Substitutions in a minibinder against CspA

The target is the bacterial cold shock-like protein CspA.

Target sequence: MPSGTVKWFNDAKGFGFIQPDGGGADAFAHFSAIQAEGFKTLKEGARVEFELAEGAKGMMAMNIRPDPNTDTQAETSASPTAETGP

Starting binder sequence: SNMLERMLLEYLMDVARETLKHMSGGPSAARIKPIAFTVAKGDELFSRNFSDRRIRELIDLALKLVRAEQ

Predicted complex (target, then binder):
């Protein structure tokens, strides 16, 4: 699945561009293609996963979502805080 | 309405302007039109209020106007 970095996104216009990790042409990103609840926007520099639309010859990103590899969770000790309980 | 049509035209012109800037390898209108059409159809306000034919007409007009700005 393609991954990339948001090059820029204009909230007022509702679109921007994503730079694919493998290089090549930027992918056009429209807010309607963002897989998010609530306000659909992208932050410049954000890591995302996306699909390339067939009808746009790979120029348009679809199903855009946060790259799970950039999700920093405190998974190092799932419930060690229980030892300090009452 | 004529306001909604004007909004769509101006929006399509913005899409065309930015896409042309990012297609530095010499892209053609043939690459921009599918992007613009998909964008218009993905916008519920525009897709509910305009036929596919009208959207394509406005895309062609937007491209003509943006190229004239060059």
């Amino acid at each position: 699945m393609p991954s990339g970095t948001v090059k820029w996104f204009n909230d007022a216009k509702g679109f921007g561009f994503i730079q694919p990790d493998g290089g090549g042409a930027d992918a056009f990103a429209h807010f309607s293609a963002i897989q998010a609840e609530g306000f659909k926007t992208l932050k410049e520099g954000a890591r995302v996963e996306f699909e390339l639309a067939e009808g746009a010859k790979g120029m348009m990103a679809m199903n855009i979502r946060p790259d799970p590899n950039t999700d920093t969770q405190a998974e190092t000790s799932a419930s060690p805080t229980a030892e300090t309980g009452p | 309405s004529n306001m909604l049509e004007r909004m769509l035209l101006e929006y399509l012109m913005d899409v065309a302007r930015e896409t042309l800037k990012h297609m530095s390898g010499g892209p053609s209108a043939a690459r921009i039109k599918p992007i613009a059409f998909t964008v218009a159809k993905g916008d519920e306000l525009f897709s509910r209020n305009f036929s596919d034919r009208r959207i394509r007409e406005l895309i062609d007009l937007a491209l003509k106007l943006v190229r004239a700005e060059q």

Every structure and every effect on binding here is computed, not measured, and rests on how a structure prediction model judges the interface.

The first candidate is p.Glu18Phe, with the starting design as the baseline, and the computed verdict is detrimental. Glu18, in binder helix 1, lies against target Trp8 and Phe15. With phenylalanine there, the model cannot place the binder reliably. A ring might seem a natural partner for these aromatics, but the site appears to prefer a flexible side chain with a charged tip.

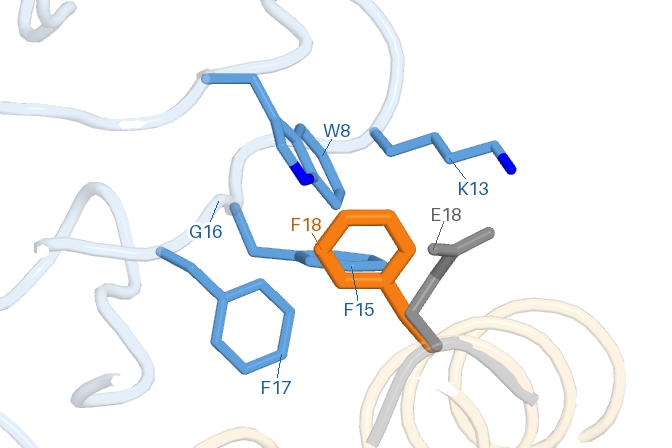
Close-up of p.Glu18Phe laid onto the baseline pose, with the old side chain gray, the new one orange, and target residues including Trp8, Lys13 and Phe15 blue. The close-ups each come from a single predicted structure, whose polar contacts are dashed; the discussion ignores those that don't recur across predictions.

From what the model says, p.His22Ser likely has little effect on binding, so the baseline stands. His22, in binder helix 1, rests on target Lys7 and Phe17 and hydrogen bonds to Trp8 and Asp26. Serine keeps the Trp8 bond and the Phe17 contact, loses the Asp26 bond and makes a backbone hydrogen bond to Lys7. A small polar residue can apparently do much of the ring's work.

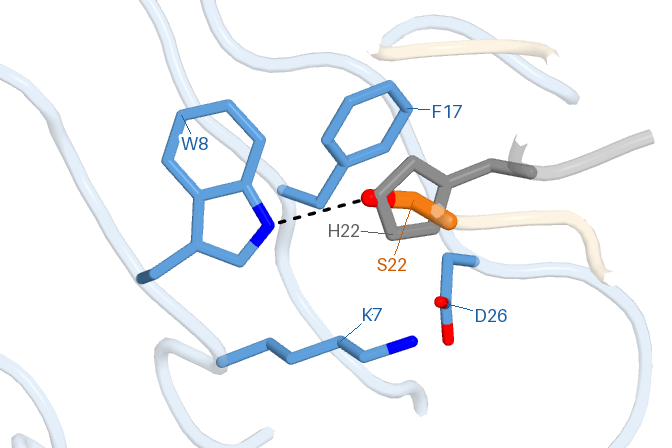
Close-up of p.His22Ser with target Lys7, Trp8, Phe17 and Asp26.

If the binder is given p.Tyr11Met, it is predicted to bind the target worse. Tyr11, in binder helix 1, packs against target Phe15 and hydrogen bonds to His30, whereas the methionine variant has no dependable docked position. Methionine is hydrophobic but has neither ring nor hydroxyl, and either loss could matter.

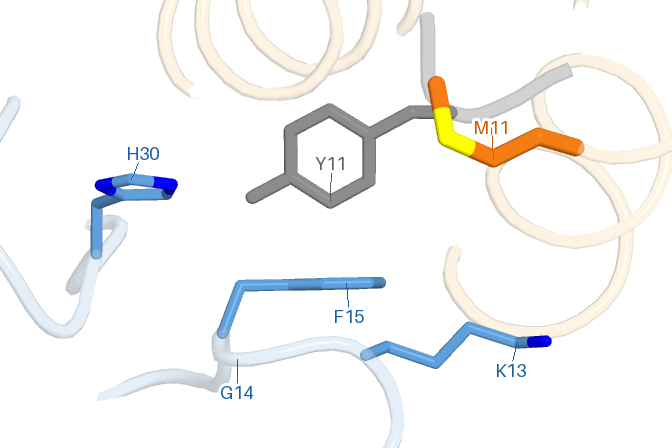
Close-up of p.Tyr11Met with target Lys13, Gly14, Phe15 and His30.

The p.Arg31Tyr variant's modelled grip on the target is about as tight as before. Arg31, in binder helix 2, only grazes target Met59, while tyrosine settles against it. Elsewhere, binder His22 gains a backbone hydrogen bond to target Lys7 but loses its bond to Trp8. Target Asp26 picks up packing from binder Met23 and a backbone hydrogen bond from binder Ser24. The gains and loss may offset one another, and the substitution is not kept.

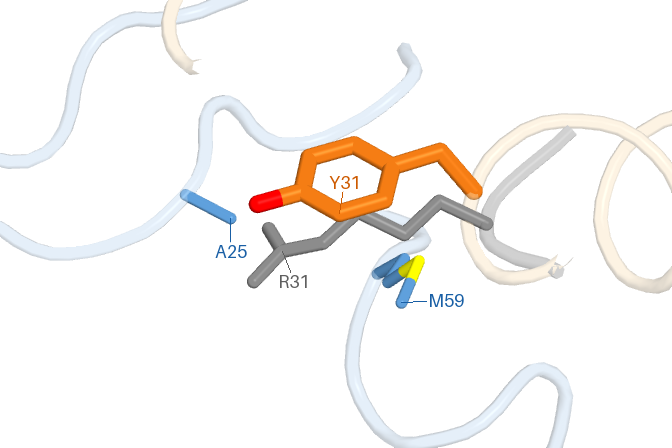
Close-up of p.Arg31Tyr with target Ala25 and Met59, the old binder laid onto the new pose.

For p.Asp14Val, the predicted effect on binding is unfavorable. Asp14, in binder helix 1, sits against target Lys13 and Phe15, and with valine the binder's placement becomes uncertain. A short acidic side chain plausibly suits the positive lysine nearby, although no salt bridge is modelled between them.

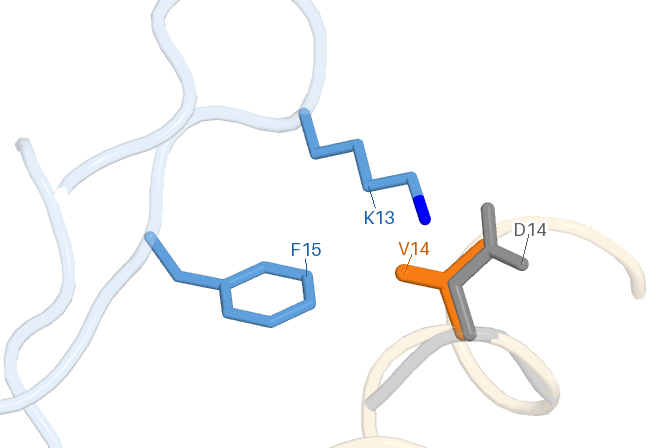
Close-up of p.Asp14Val laid onto the baseline pose, with target Lys13 and Phe15.

Candidate p.Asp43Ile has lower predicted affinity than the baseline. Asp43, in a binder loop, merely brushes target Phe31, yet the isoleucine variant yields no trustworthy complex. That faint contact does not explain the result. Aspartate often stabilizes turns, so the cost may lie in the loop's shape.

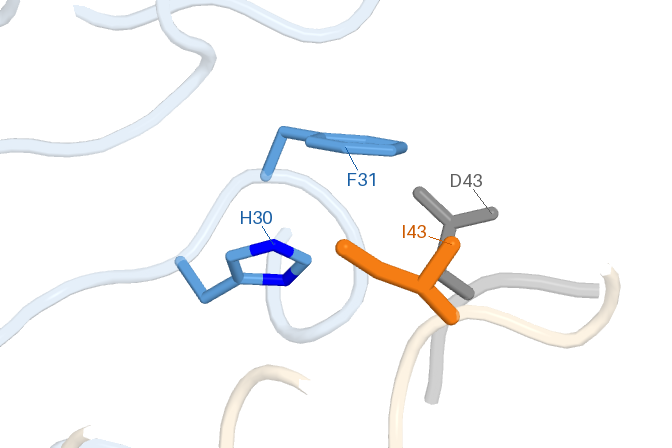
Close-up of p.Asp43Ile with target His30 and Phe31.

The computed verdict on p.Asp14Glu is detrimental. Glutamate keeps the charge that binder Asp14 holds beside target Lys13 and Phe15 and adds just a methylene, but the model no longer settles on a binding mode. Charge alone therefore seems insufficient, and length probably matters too.

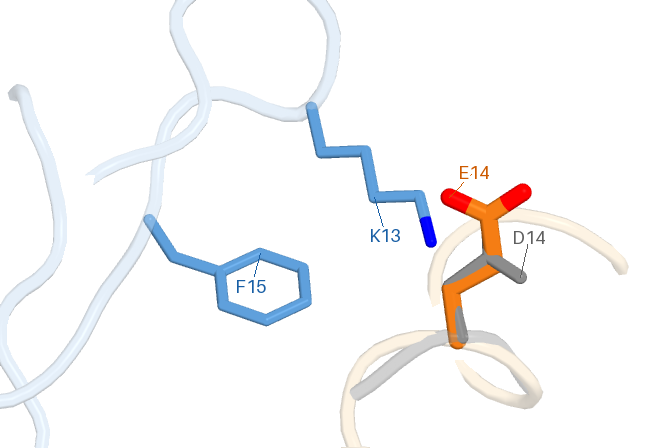
Close-up of p.Asp14Glu laid onto the baseline pose, with target Lys13 and Phe15.

According to the model, p.Tyr11Ser likely diminishes binding. The contacts of binder Tyr11 with target Phe15 and His30 give way to an ill-defined complex. Serine has a hydroxyl but little reach or packing surface. Taken with methionine, it suggests that neither polarity nor hydrophobic bulk alone replaces tyrosine.

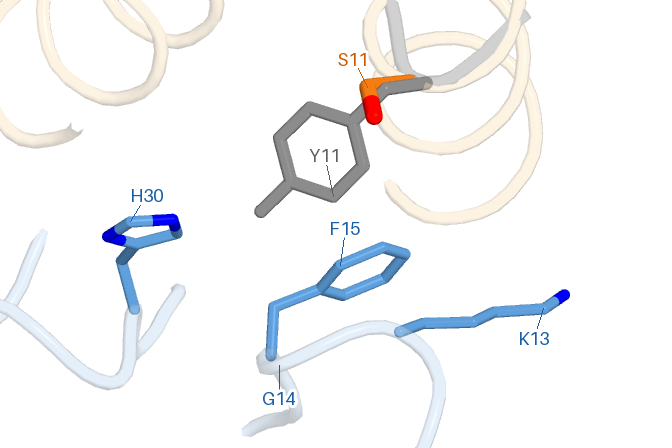
Close-up of p.Tyr11Ser laid onto the baseline pose, with target Lys13, Gly14, Phe15 and His30.

Given p.Val39Ser, the binder is expected to bind the target worse. Val39, in binder helix 2, nestles against target Phe28 and His30, while the serine variant cannot be docked with confidence. The likely cost is the loss of a compact nonpolar surface covering those rings.

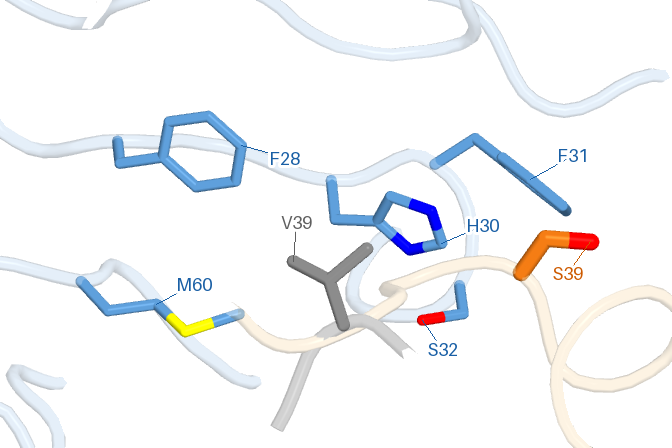
Close-up of p.Val39Ser laid onto the baseline pose, with target residues including Phe28, His30 and Met60.

The p.Asp14Trp variant's predicted grip is looser than the baseline's. Tryptophan could in principle stack on target Phe15 or lie along Lys13, the neighbors of binder Asp14, but no convincing arrangement emerges. This fits a position that needs a side chain both small and acidic.

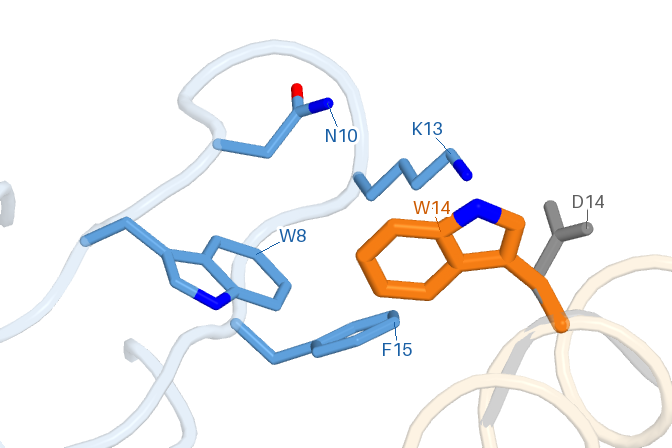
Close-up of p.Asp14Trp laid onto the baseline pose, with target Trp8, Asn10, Lys13 and Phe15.

The computed effect of p.Val39Leu on binding is unfavorable. Leucine preserves the hydrophobic character that binder Val39 presents to target Phe28 and His30, yet leaves the docking in doubt. Since serine also fares worse, the site seems to select for valine's size and shape as well as its nonpolar surface.

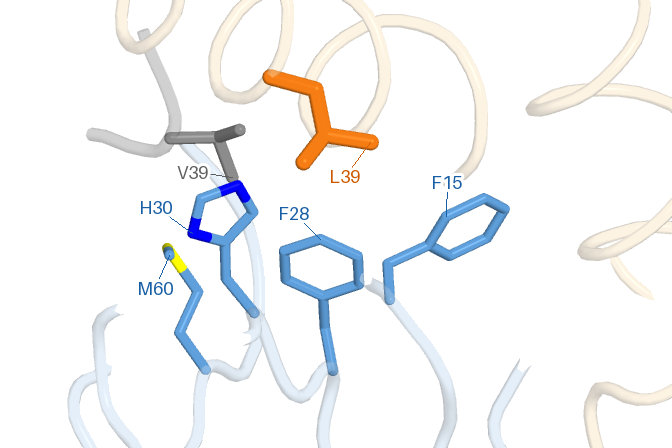
Close-up of p.Val39Leu with target Phe15, Phe28, His30 and Met60.

Candidate p.Gly42Asn is similar to the baseline in predicted affinity. Gly42, in binder helix 2, just skims target Ser32, and asparagine makes only glancing contact with Ser32 and His30. The position appears to have room for a side chain without gaining from this one, so glycine stays.

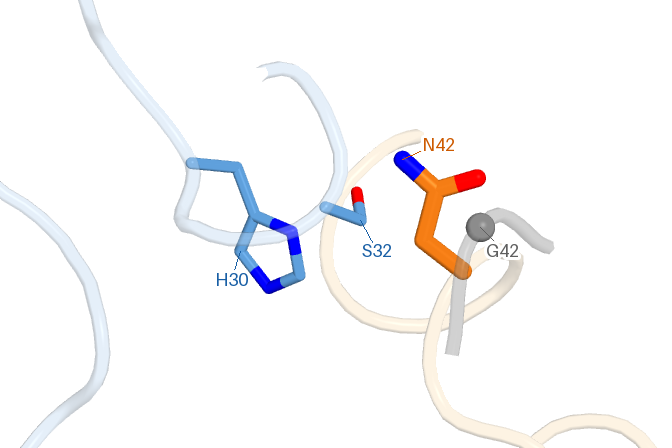
Close-up of p.Gly42Asn with target His30 and Ser32.

For p.Glu18Asn, the model's verdict is detrimental. Where binder Glu18 lies across target Trp8 and Phe15, asparagine gives no reliable interface to inspect. It is polar but shorter and neutral, which suggests that glutamate's reach, its charge or both are needed.

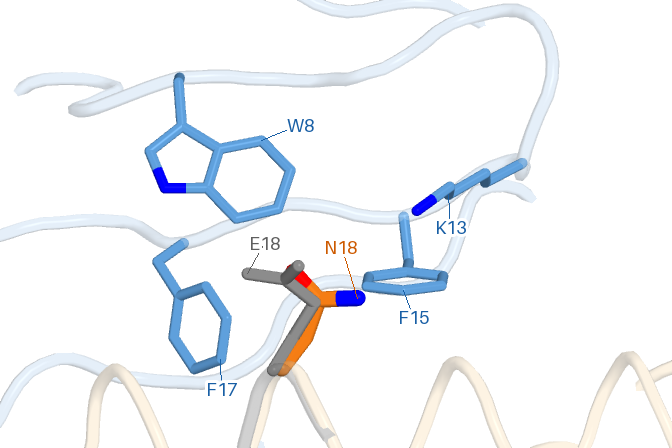
Close-up of p.Glu18Asn laid onto the baseline pose, with target Trp8, Lys13, Phe15 and Phe17.

The model indicates that p.Asp14Lys likely weakens binding. A long, positive side chain replaces binder Asp14 next to target Lys13 and Phe15, and the binder's position is left unresolved. Repulsion from Lys13 may contribute, but valine, glutamate and tryptophan also lose ground, so the broader inference is that this pose depends on aspartate's particular size and charge.

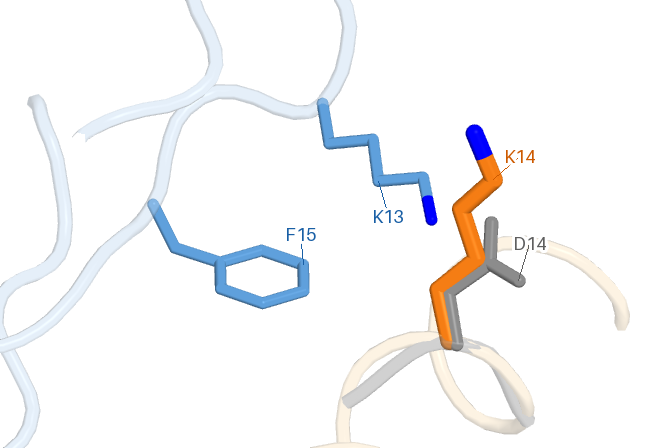
Close-up of p.Asp14Lys laid onto the baseline pose, with target Lys13 and Phe15.

If the binder carries p.Glu18Val, it is predicted to bind less well. The packing of binder Glu18 against target Trp8 and Phe15 has no credible counterpart in the variant's model. Aromatic, neutral polar and small hydrophobic replacements all fall short, pointing to a preference for a long acidic side chain.

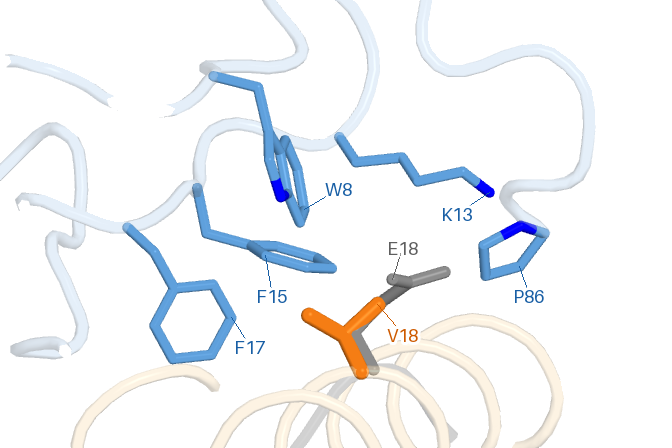
Close-up of p.Glu18Val with target residues including Trp8, Lys13, Phe15 and Phe17.

The p.Ala16Val variant's modelled grip on the target is far tighter than before, and it becomes the baseline. Neither alanine nor valine at this position in binder helix 1 keeps steady contact with the target, but the pose shifts. Binder Tyr11 and Val15 now pack against target Lys13, and binder Glu18 gains a hydrogen bond to target Asn10. Meanwhile, Tyr11 loses its bond to target His30, and binder Asp14 no longer packs against target Lys13 or Phe15. The effect is presumably indirect: the larger, branched side chain may alter packing within the binder and so change how helix 1 meets the target.

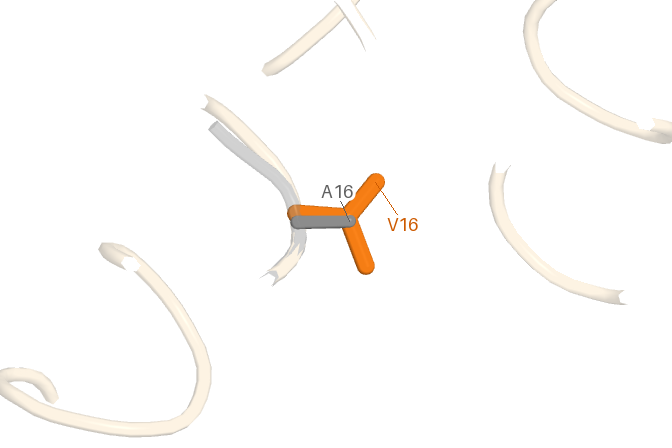
Close-up of p.Ala16Val, the old binder laid onto the new pose, with no target residue near enough to be drawn.

The predicted effect of p.Pro34Phe, made on the baseline carrying Val16, is favorable, and the substitution is kept. Pro34, in binder helix 2, packs only against target Lys57. Phenylalanine retains that contact and reaches target Phe28 and Met60, whose aromatic and sulfur-containing side chains are good partners for a ring. Elsewhere, binder Glu18 gains a salt bridge with target Lys13, and binder Ile35 comes to rest on target Phe17. Better coverage of this nonpolar patch probably explains the gain, though removing a proline from a helix may also help.

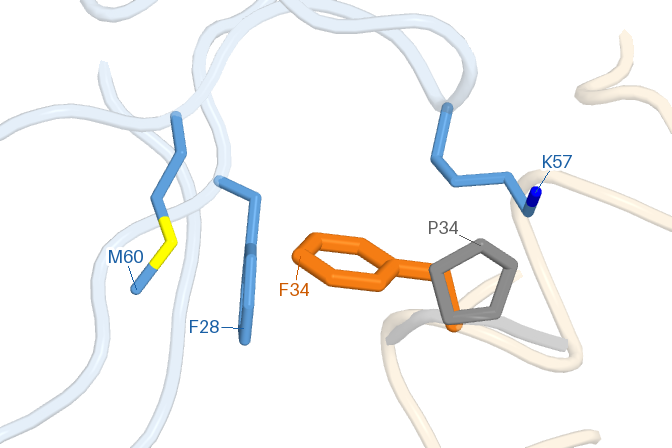
Close-up of p.Pro34Phe with target Phe28, Lys57 and Met60.

The best design overall is p.Ala16Val + p.Pro34Phe. It is predicted to bind far better than the starting design, and its interface is modelled with confidence.

Final binder sequence: SNMLERMLLEYLMDVVRETLKHMSGGPSAARIKFIAFTVAKGDELFSRNFSDRRIRELIDLALKLVRAEQ

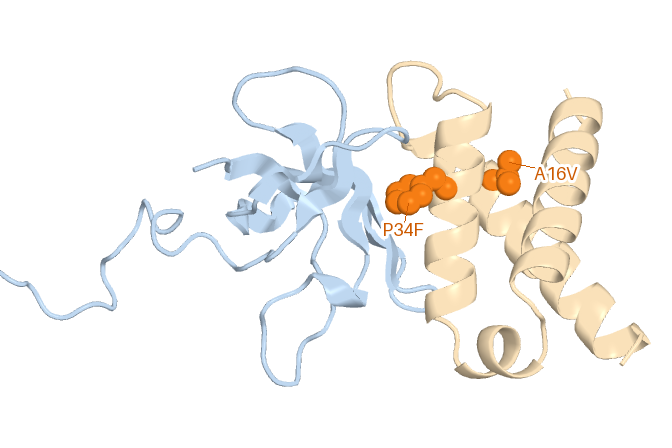
The whole final complex, with the target pale blue, the binder pale orange, and the side chains from p.Ala16Val + p.Pro34Phe as orange spheres.

The predictions favor a binder that covers the aromatic face of CspA's strands with well-fitted nonpolar side chains and meets its polar surroundings with hydrogen bonds and charge. On binder helix 2, that means an aromatic ring at position 34, against target Phe28, Lys57 and Met60, and a compact valine at 39, against target Phe15 and Phe28. Binder Ile35 and Thr38 join them around target Phe28, with Ile35 also covering Phe15 and Phe17 and Thr38 meeting His30, although neither position is tested by substitution.

On binder helix 1, the predictions favor tyrosine at 11, which ends up against target Lys13, and glutamate at 18, which lies on target Trp8, hydrogen bonds to Asn10 and pairs with Lys13. Binder Val15 and Thr19, both untested, add packing on target Phe15 and Phe17 respectively. Valine is strongly favored over alanine at binder position 16, showing that a residue without steady target contact can still shape the interface.

Toward the edges, binder His22, Met23 and Ser24 engage the area of target Lys7, Trp8, Phe17 and Asp26, while binder Arg31 hydrogen bonds to the backbone of target Lys57 and Met59. The periphery looks more forgiving, since serine at binder position 22, tyrosine at 31 and asparagine at 42 each make little predicted difference to the starting design.

The predictions disfavor trading binder Tyr11 for methionine or serine, Glu18 for an uncharged residue, Val39 for serine or leucine, and loop Asp43 for isoleucine. They also favor aspartate at binder position 14 over every replacement tried. All these comparisons come from the starting pose, so they may not carry over unchanged, particularly for Asp14, which loses its packing on the target once the pose shifts.